# Mutating a nanobody at the tryptophan site of a helix-turn-helix protein

A lone tryptophan lies near the N-terminus of the target, a helix-turn-helix protein from the Terrabacteria group, on a largely helical surface of hydrophobic and charged side chains. The binder is a nanobody. All structures and binding effects described here are computed, not measured.

Target sequence: MNWKEAKKIIASDPEVAQALKENEVEYKIIMQVLNARLEKKMTQKDLAVLANTQQANIARLESGKSNPSVNFLSKVAKGLGKKLEIRFV

Starting nanobody: DVQLQESGGGLVQAGGSLRLSCAASGSNVILIGMGWWRQAPGKEREFVARIFIFNLKRLADSVKGRFTISIDSAENTLALQMNRLKPEDTAVYYCFAQSSSEYWGQGTQVTVSS

Predicted complex (target, then binder):
């Protein structure tokens, strides 16, 4: 499921729409991590091992309860076999 | 192919509490949200509570302050804590899960006696 589809479902609920607006970049990043991990059929523990981190850190990232550093996102991307690319548009 | 199994329903006196659970199993899809709807006899199914990923929650006005929704993302287990129950909360409670499609459980009966 891409971010546009997920956003449409979540935004249909007016009580959460403000949180979605305020945190959209973080949620978009998390959706990309979730989609990539699921596509590769990895558990959170599998990804944590490959990213050289603890499972709890992956769980915290995916729950939206963290403000991940650029370094941490880079480790996660490497664990997924991907490159982290950031654009200002 | 997501299968949902509710548990925790039953008979309770007004003012009491119940905890409903919903276990999700099946295919490898992202569940963007999970929640509860209920249907009382002779009435249409009504929204109770929903939790999206990122811990974003919504409850119906009629249950705010009394019900709490949570999810264990590691186990894909949804919970509904129901406090200060009233006879009007009597209904069959259905778990639902949302992806590109909607998935529904079979329902669990909650009966609140006066």
């Amino acid at each position: 499921m891409n971010w546009k589809e997920a956003k449409k479902i979540i935004a249909s609920d007016p009580e959460v729409a403000q949180a979605l607006k305020e945190n959209e970049v973080e949620y978009k990043i998390i959706m990309q991590v979730l989609n990539a991990r699921l596509e590769k059929k990895m558990t959170q523990k599998d990804l944590a091992v490959l990213a050289n981190t603890q499972q709890a850190n992956i769980a915290r990232l995916e729950s939206g309860k963290s403000n991940p550093s650029v370094n941490f996102l880079s480790k996660v991307a490497k664990g997924l076999g991907k490159k982290l690319e950031i654009r200002f548009v | 192919d997501v299968q949902l199994q509710e548990s925790g329903g039953g008979l309770v006196q007004a003012g009491g509490s119940l905890r409903l659970s919903c276990a999700a199993s099946g295919s490898n899809v992202i569940l963007i949200g999970m929640g509860w709807w209920r249907q009382a006899p002779g009435k249409e199914r009504e929204f109770v509570a929903r939790i999206f990923i990122f811990n974003l929650k919504r409850l119906a006005d009629s249950v705010k302050g009394r019900f709490t929704i949570s999810i264990d993302s590691a186990e894909n287990t949804l919970a509904l804590q129901m406090n200060r129950l009233k006879p009007e909360d009597t209904a069959v409670y259905y778990c639902f899960a949302q992806s590109s499609s909607e998935y529904w459980g079979q329902g669990t009966q909650v009966t609140v006696s006066s």

Numbering is sequential along each chain, not by an antibody scheme. Mutations are always in the binder, and target residues are identified as such. Each variant is built on and compared with the reference, the best design so far, initially the starting nanobody.

## 1. N28D/F52W

Asn28 in CDR1 rests on target Leu38, and Phe52 in CDR2 on target Ile10, Asp13 and Val16. The predicted effect on binding is an improvement, and this variant becomes the reference.

Trp52 keeps those partners, adds target Ile9 and hydrogen-bonds to target Asp13, while Asp28 only grazes target Leu38. Binder Asp61 also no longer lies near the like-charged target Glu15. The indole, offering both hydrophobic area and a donor, plausibly helps, although neither mutation is isolated.

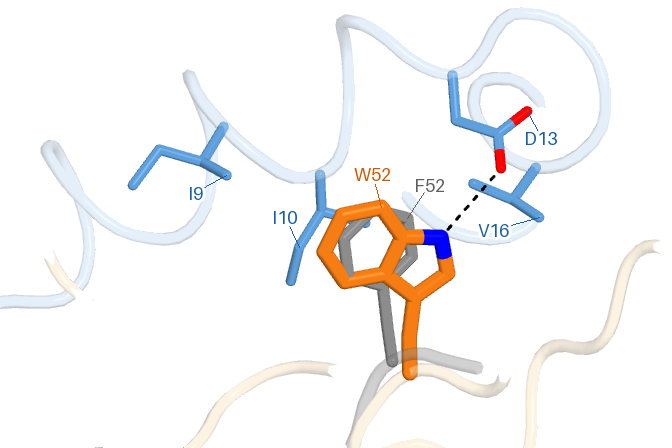
F52W beside target Ile9, Ile10, Asp13 and Val16, with the old side chain gray, the new one orange and target residues blue. Here and below, any dashes link polar atoms that lie close in one sampled model; some don't hold up in repeat predictions, and the text doesn't count them.

## 2. I30T/S99F

Binder Ile30 in CDR1 contacts target Leu34, Asn35 and Leu38; Ser99 in CDR3 skims target Met1 and Ile9. The predicted effect is much weaker binding.

No reliable complex emerges. Threonine may cover the leucines poorly, or phenylalanine may crowd the interface edge.

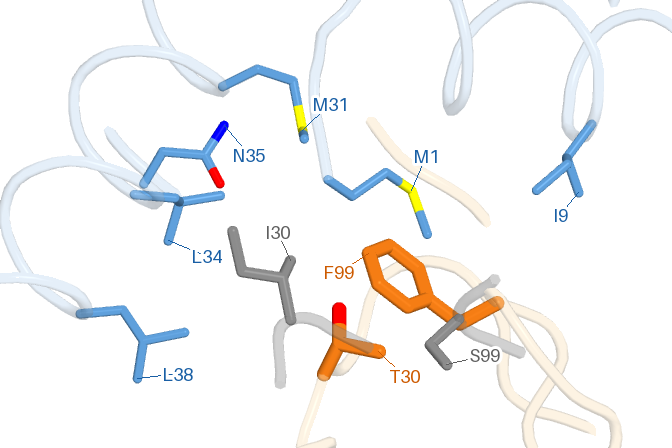
I30T/S99F laid onto the reference pose, near target Met1, Ile9, Leu34, Asn35 and Leu38.

## 3. F54R/S100I

Phe54 in CDR2 nestles among target Trp3, Ile10, Tyr27, Ile30 and Met31, while Ser100 in CDR3 brushes target Met1 and Ile9. Set against the reference, predicted binding is far inferior.

The binder cannot be placed with confidence. Burying a charge in this hydrophobic cluster is probably costly, though Ile100 may contribute.

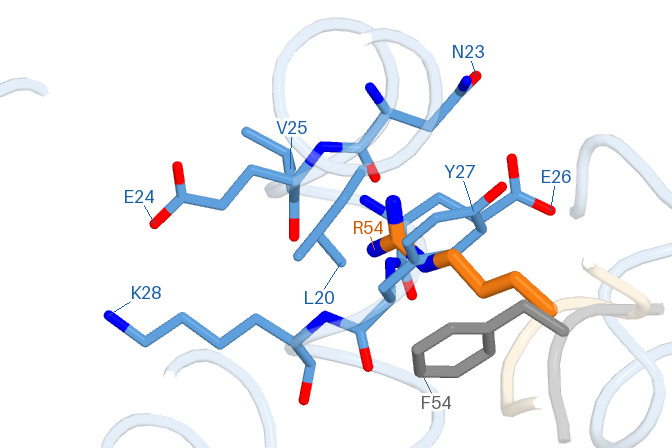
F54R overlaid on the reference pose, near target Leu20, Glu24, Glu26 and Tyr27.

## 4. W52Q/K57N

Trp52 covers target Ile9, Ile10 and Val16 and bonds to target Asp13; Lys57 in CDR2 makes glancing contact with target Val16. With these mutations, the binder is expected to hold the target far less firmly.

Its orientation is uncertain. Glutamine can donate a hydrogen bond but lacks the ring's broad face, which is the likelier loss.

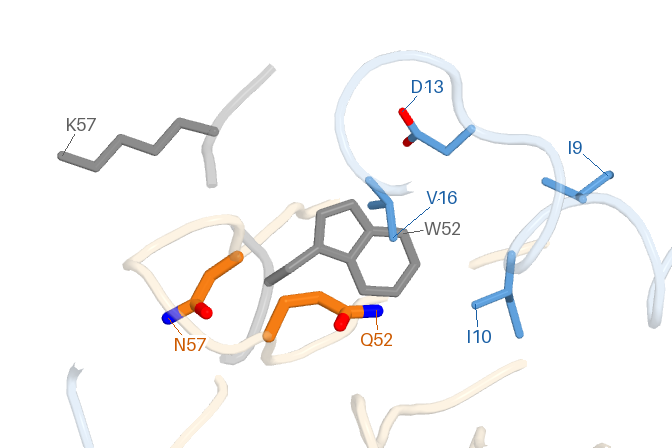
W52Q/K57N with target Ile9, Ile10, Asp13 and Val16.

## 5. I30L/I53L

Binder Ile30 lies against target Leu34, Asn35 and Leu38, and Ile53 in CDR2 lightly meets target Met31, Leu34, Glu62 and Ser63. In the model, the pair seems to help binding, and both mutations are carried forward.

Leu30 shifts to target Met31 and Leu53 settles on target Leu34, while Leu56 loses target Tyr27. Moving the branch point away from the backbone may improve the fit at either position.

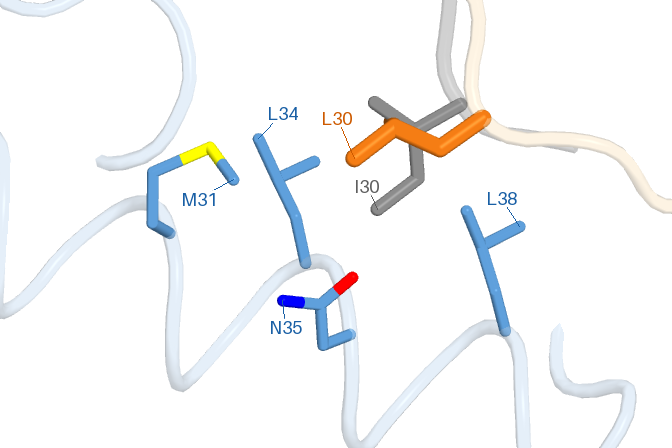
I30L with target Met31, Leu34, Asn35 and Leu38.

## 6. L30F/L53F

Leu30 contacts target Met31, and Leu53 target Leu34. On evaluation, the mutations are predicted to hurt binding.

Both rings gain partners: Phe30 adds target Leu34, Asn35 and Leu38, and Phe53 adds target Trp3, Ile10, Ile30 and Met31. However, Phe54 loses target Trp3, Ile30 and Met31, gaining only target Ile10. Phe53 apparently competes for its neighbor's pocket, so extra contacts need not mean a better fit.

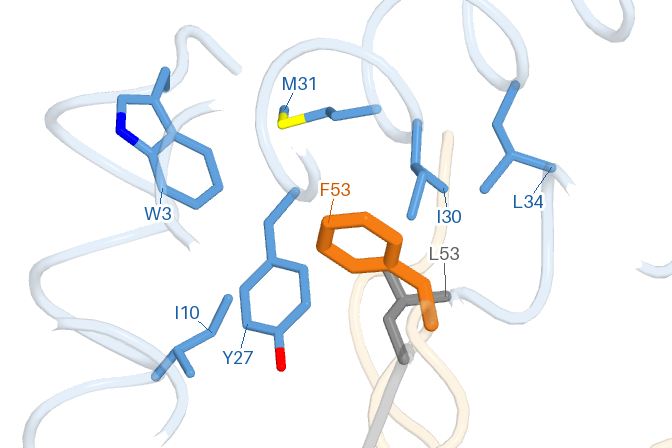
L53F with target Trp3, Ile10, Tyr27, Ile30, Met31 and Leu34.

## 7. R58T/S100G

Arg58 in CDR2 contacts target Glu15 and forms a salt bridge with target Asp13; Ser100 grazes target Met1. The computed effect on binding is an improvement, giving a new reference.

Thr58 retains both acidic partners and hydrogen-bonds to target Asp13, Gly100 remains peripheral, and Leu56 regains target Tyr27. A short hydroxyl side chain may be cheaper to immobilize than arginine, although glycine could instead relax CDR3.

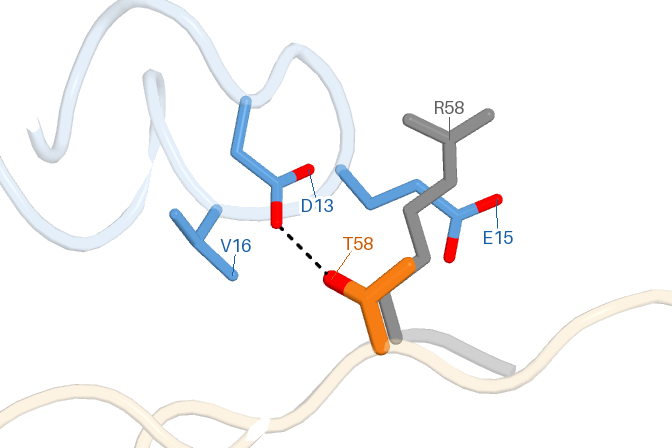
R58T with target Asp13, Glu15 and Val16.

## 8. L30N/N55D

Leu30 now touches target Met31 and Leu38. Asn55 in CDR2 rests on target Lys65 and shares a backbone hydrogen bond with target Ser63. Binding is expected to become much weaker.

The model finds no dependable arrangement. As with threonine, a polar residue at position 30 may suit its hydrophobic partners poorly, and any attraction between Asp55 and target Lys65 does not rescue the variant.

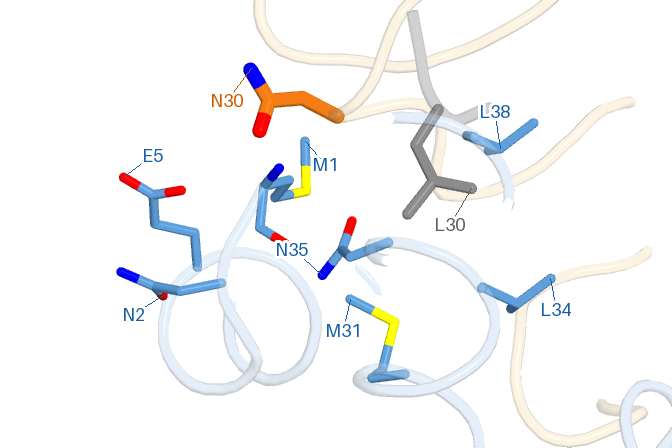
L30N laid onto the reference pose, near target Met31, Leu34, Asn35 and Leu38.

## 9. I32M/S99F

Ile32 in CDR1 sits against target Met1, Ala6 and Ile9, and Ser99 is marginal to the interface. Compared with the reference, modelled binding is far inferior.

The docking is unreliable. S99F recurs from variant 2, suggesting that bulk is unwelcome there, but flexible methionine could also fit worse than isoleucine.

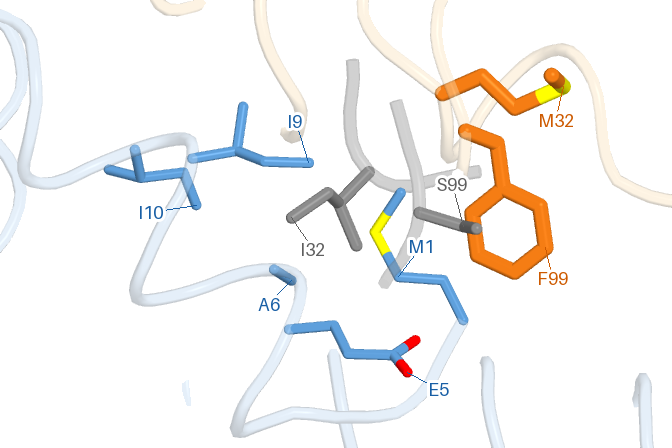
I32M/S99F with target Met1, Glu5, Ala6, Ile9 and Ile10.

## 10. W52N/L56I

Trp52 spans the patch around target Ile10 and Asp13, and Leu56 in CDR2 contacts target Val16 and Tyr27. The mutated binder is predicted to grip far less firmly.

No clear binding mode results. Asparagine, like glutamine, probably leaves the patch uncovered; the altered branching at position 56 may also matter.

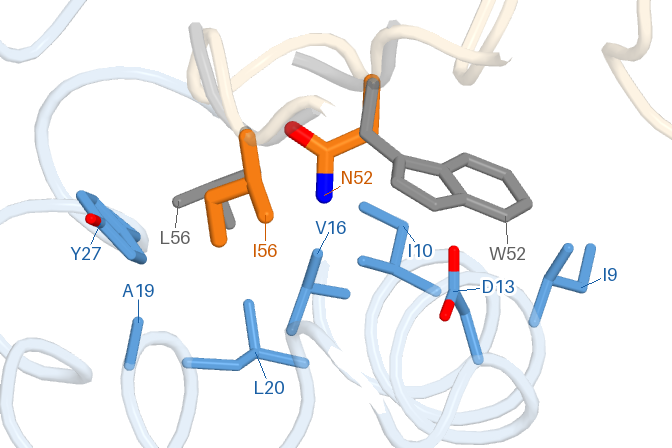
W52N/L56I overlaid on the reference pose, with target Ile9, Ile10, Asp13, Val16 and Tyr27.

## 11. D28Q/W52M

Asp28 now forms a salt bridge with target Lys41, while Trp52 retains its packing and its bond to target Asp13. Computationally, the pair seems to hurt binding severely.

The complex is poorly defined. Methionine is hydrophobic but lacks the indole's shape and donor, and glutamine gives up the charge pair; either could be responsible.

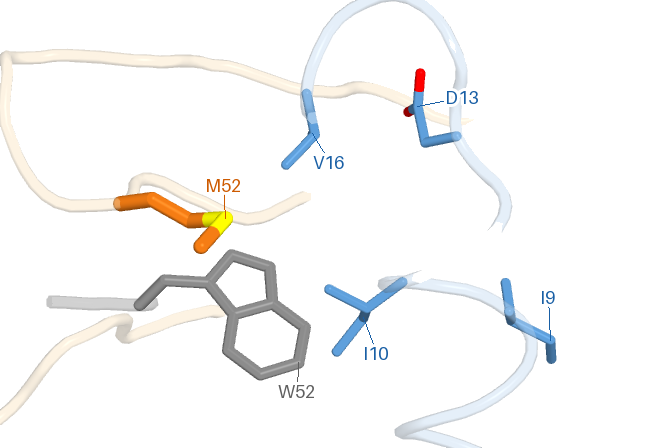
W52M with target Ile9, Ile10, Asp13 and Val16.

## 12. R50Y/K57T

Arg50 in CDR2 is salt-bridged to target Asp13, and Lys57 just reaches target Val16. The evaluation predicts substantial harm to binding.

No trustworthy placement is obtained. Losing the salt bridge is a plausible cause, but both mutations remove positive charge near an acidic surface, and Lys57 also changes in variant 4.

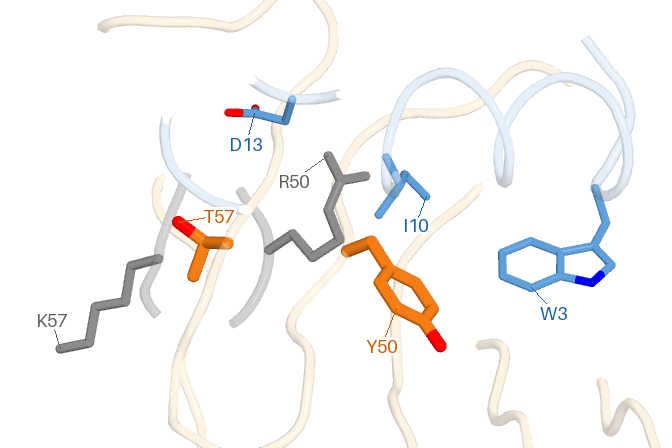
R50Y/K57T with target Trp3, Ile10 and Asp13.

## 13. F54Y/L56Y

Phe54 is now surrounded by target Trp3, Leu20, Tyr27, Ile30 and Met31, with Leu56 alongside on target Val16 and Tyr27. The predicted effect on binding is a large reduction.

The interface cannot be assigned reliably. The pocket may not accommodate a hydroxyl, or Tyr56 may be too large.

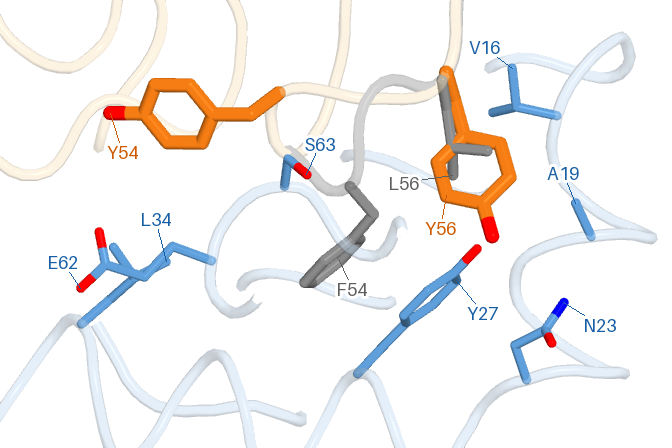
F54Y/L56Y laid onto the reference pose, near target Val16, Ala19, Tyr27, Leu34 and Ser63.

## 14. F54Y/L56F

Phe54 again starts in the target Trp3 pocket, and Leu56 on target Val16 and Tyr27. The computed result is far weaker binding.

The geometry remains uncertain. Omitting the hydroxyl at position 56 brings no rescue, leaving Tyr54 and aromatic bulk at 56 as suspects.

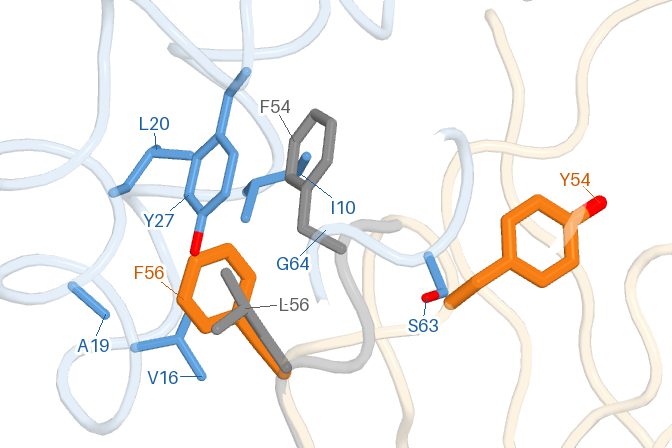
F54Y/L56F overlaid on the reference pose, near target Ile10, Val16, Leu20, Tyr27 and Ser63.

## 15. L56F/G100N

Leu56 bridges target Val16 and Tyr27, and Gly100 skims target Met1. Against the reference, predicted binding is inferior.

Phe56 adds target Ala19 and Leu20, and Asn100 rests on target Met1. Yet Asn55 loses target Ser63 and Lys65, and Thr58 loses target Glu15, suggesting that the ring displaces CDR2. The milder decline than in variant 14 points to Tyr54 as an additional burden there.

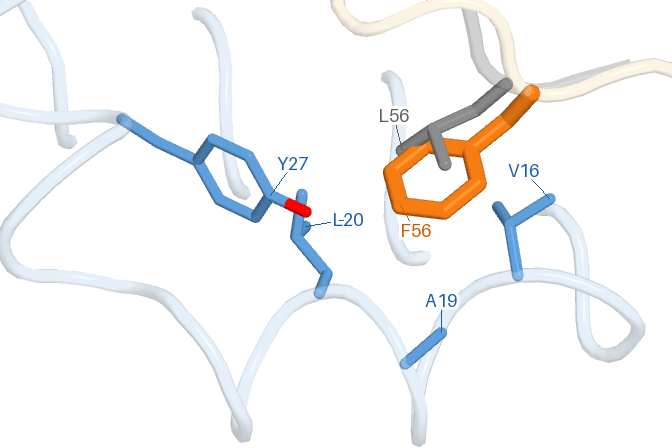
L56F with target Val16, Ala19, Leu20 and Tyr27.

## 16. L30F/F54A

Leu30 contacts target Met31 and Leu38, and Phe54 fills the hydrophobic pocket. With these mutations, the modelled binder holds the target much less firmly.

Phe30 adds target Leu34, but Ala54 meets only target Ser63. Leu53 leaves target Leu34 for target Ile10 and Tyr27, and Asn55 loses its partners. Removing the ring at position 54 probably unseats the loop, since L30F accompanies a smaller decline in variant 6.

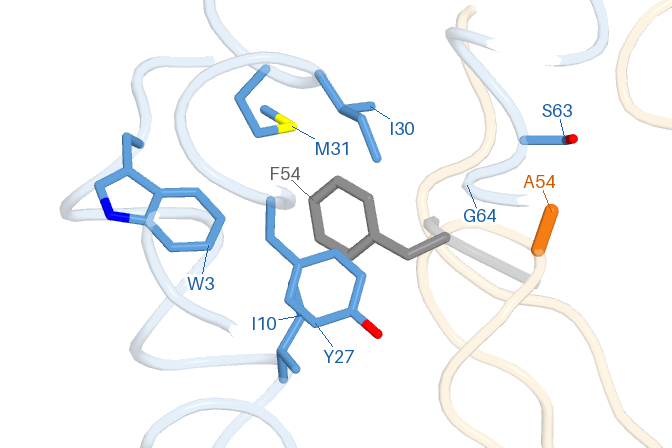
F54A with target Trp3, Ile10, Tyr27, Ile30, Met31 and Ser63.

## The resulting design and the target's preferences

The best design overall is variant 7, carrying N28D/I30L/F52W/I53L/R58T/S100G. Its interface is confidently modelled, and its predicted binding is far better than that of the starting nanobody.

Final sequence: DVQLQESGGGLVQAGGSLRLSCAASGSDVLLIGMGWWRQAPGKEREFVARIWLFNLKTLADSVKGRFTISIDSAENTLALQMNRLKPEDTAVYYCFAQSGSEYWGQGTQVTVSS

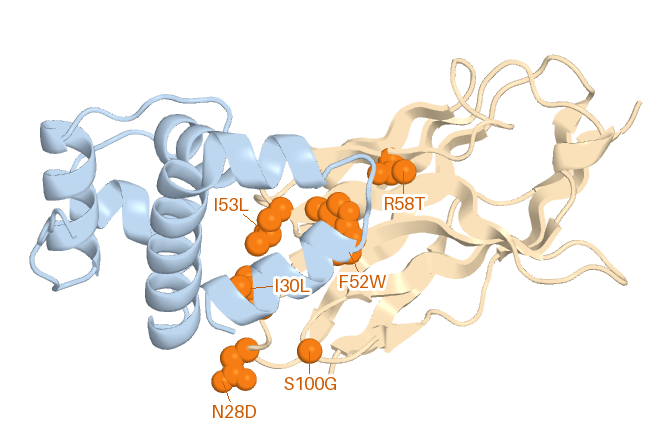
The final complex, with the target pale blue, the binder pale orange and side chains that differ from the start as orange spheres.

The predictions favor an interface centered on CDR2, with phenylalanine at 54 in the target Trp3 pocket and tryptophan at 52 covering target Ile9, Ile10 and Val16. Medium aliphatic side chains suit the flanks: leucine at 30, 53 and 56, and isoleucine at 32. Target Asp13 is met by Arg50, Trp52 and Thr58. At the rim, Asp28 pairs with target Lys41, framework Lys64 pairs with target Glu15, and Asn55 bonds to the backbone of target Ser63.

Because mutations come in pairs, individual preferences remain inferences. The predictions argue against replacing Trp52, Phe54 or Arg50, placing polar residues at 30, or enlarging 99 and 100. They also disfavor aromatic rings at 53 and 56, which appear to gain contacts at their neighbors' expense.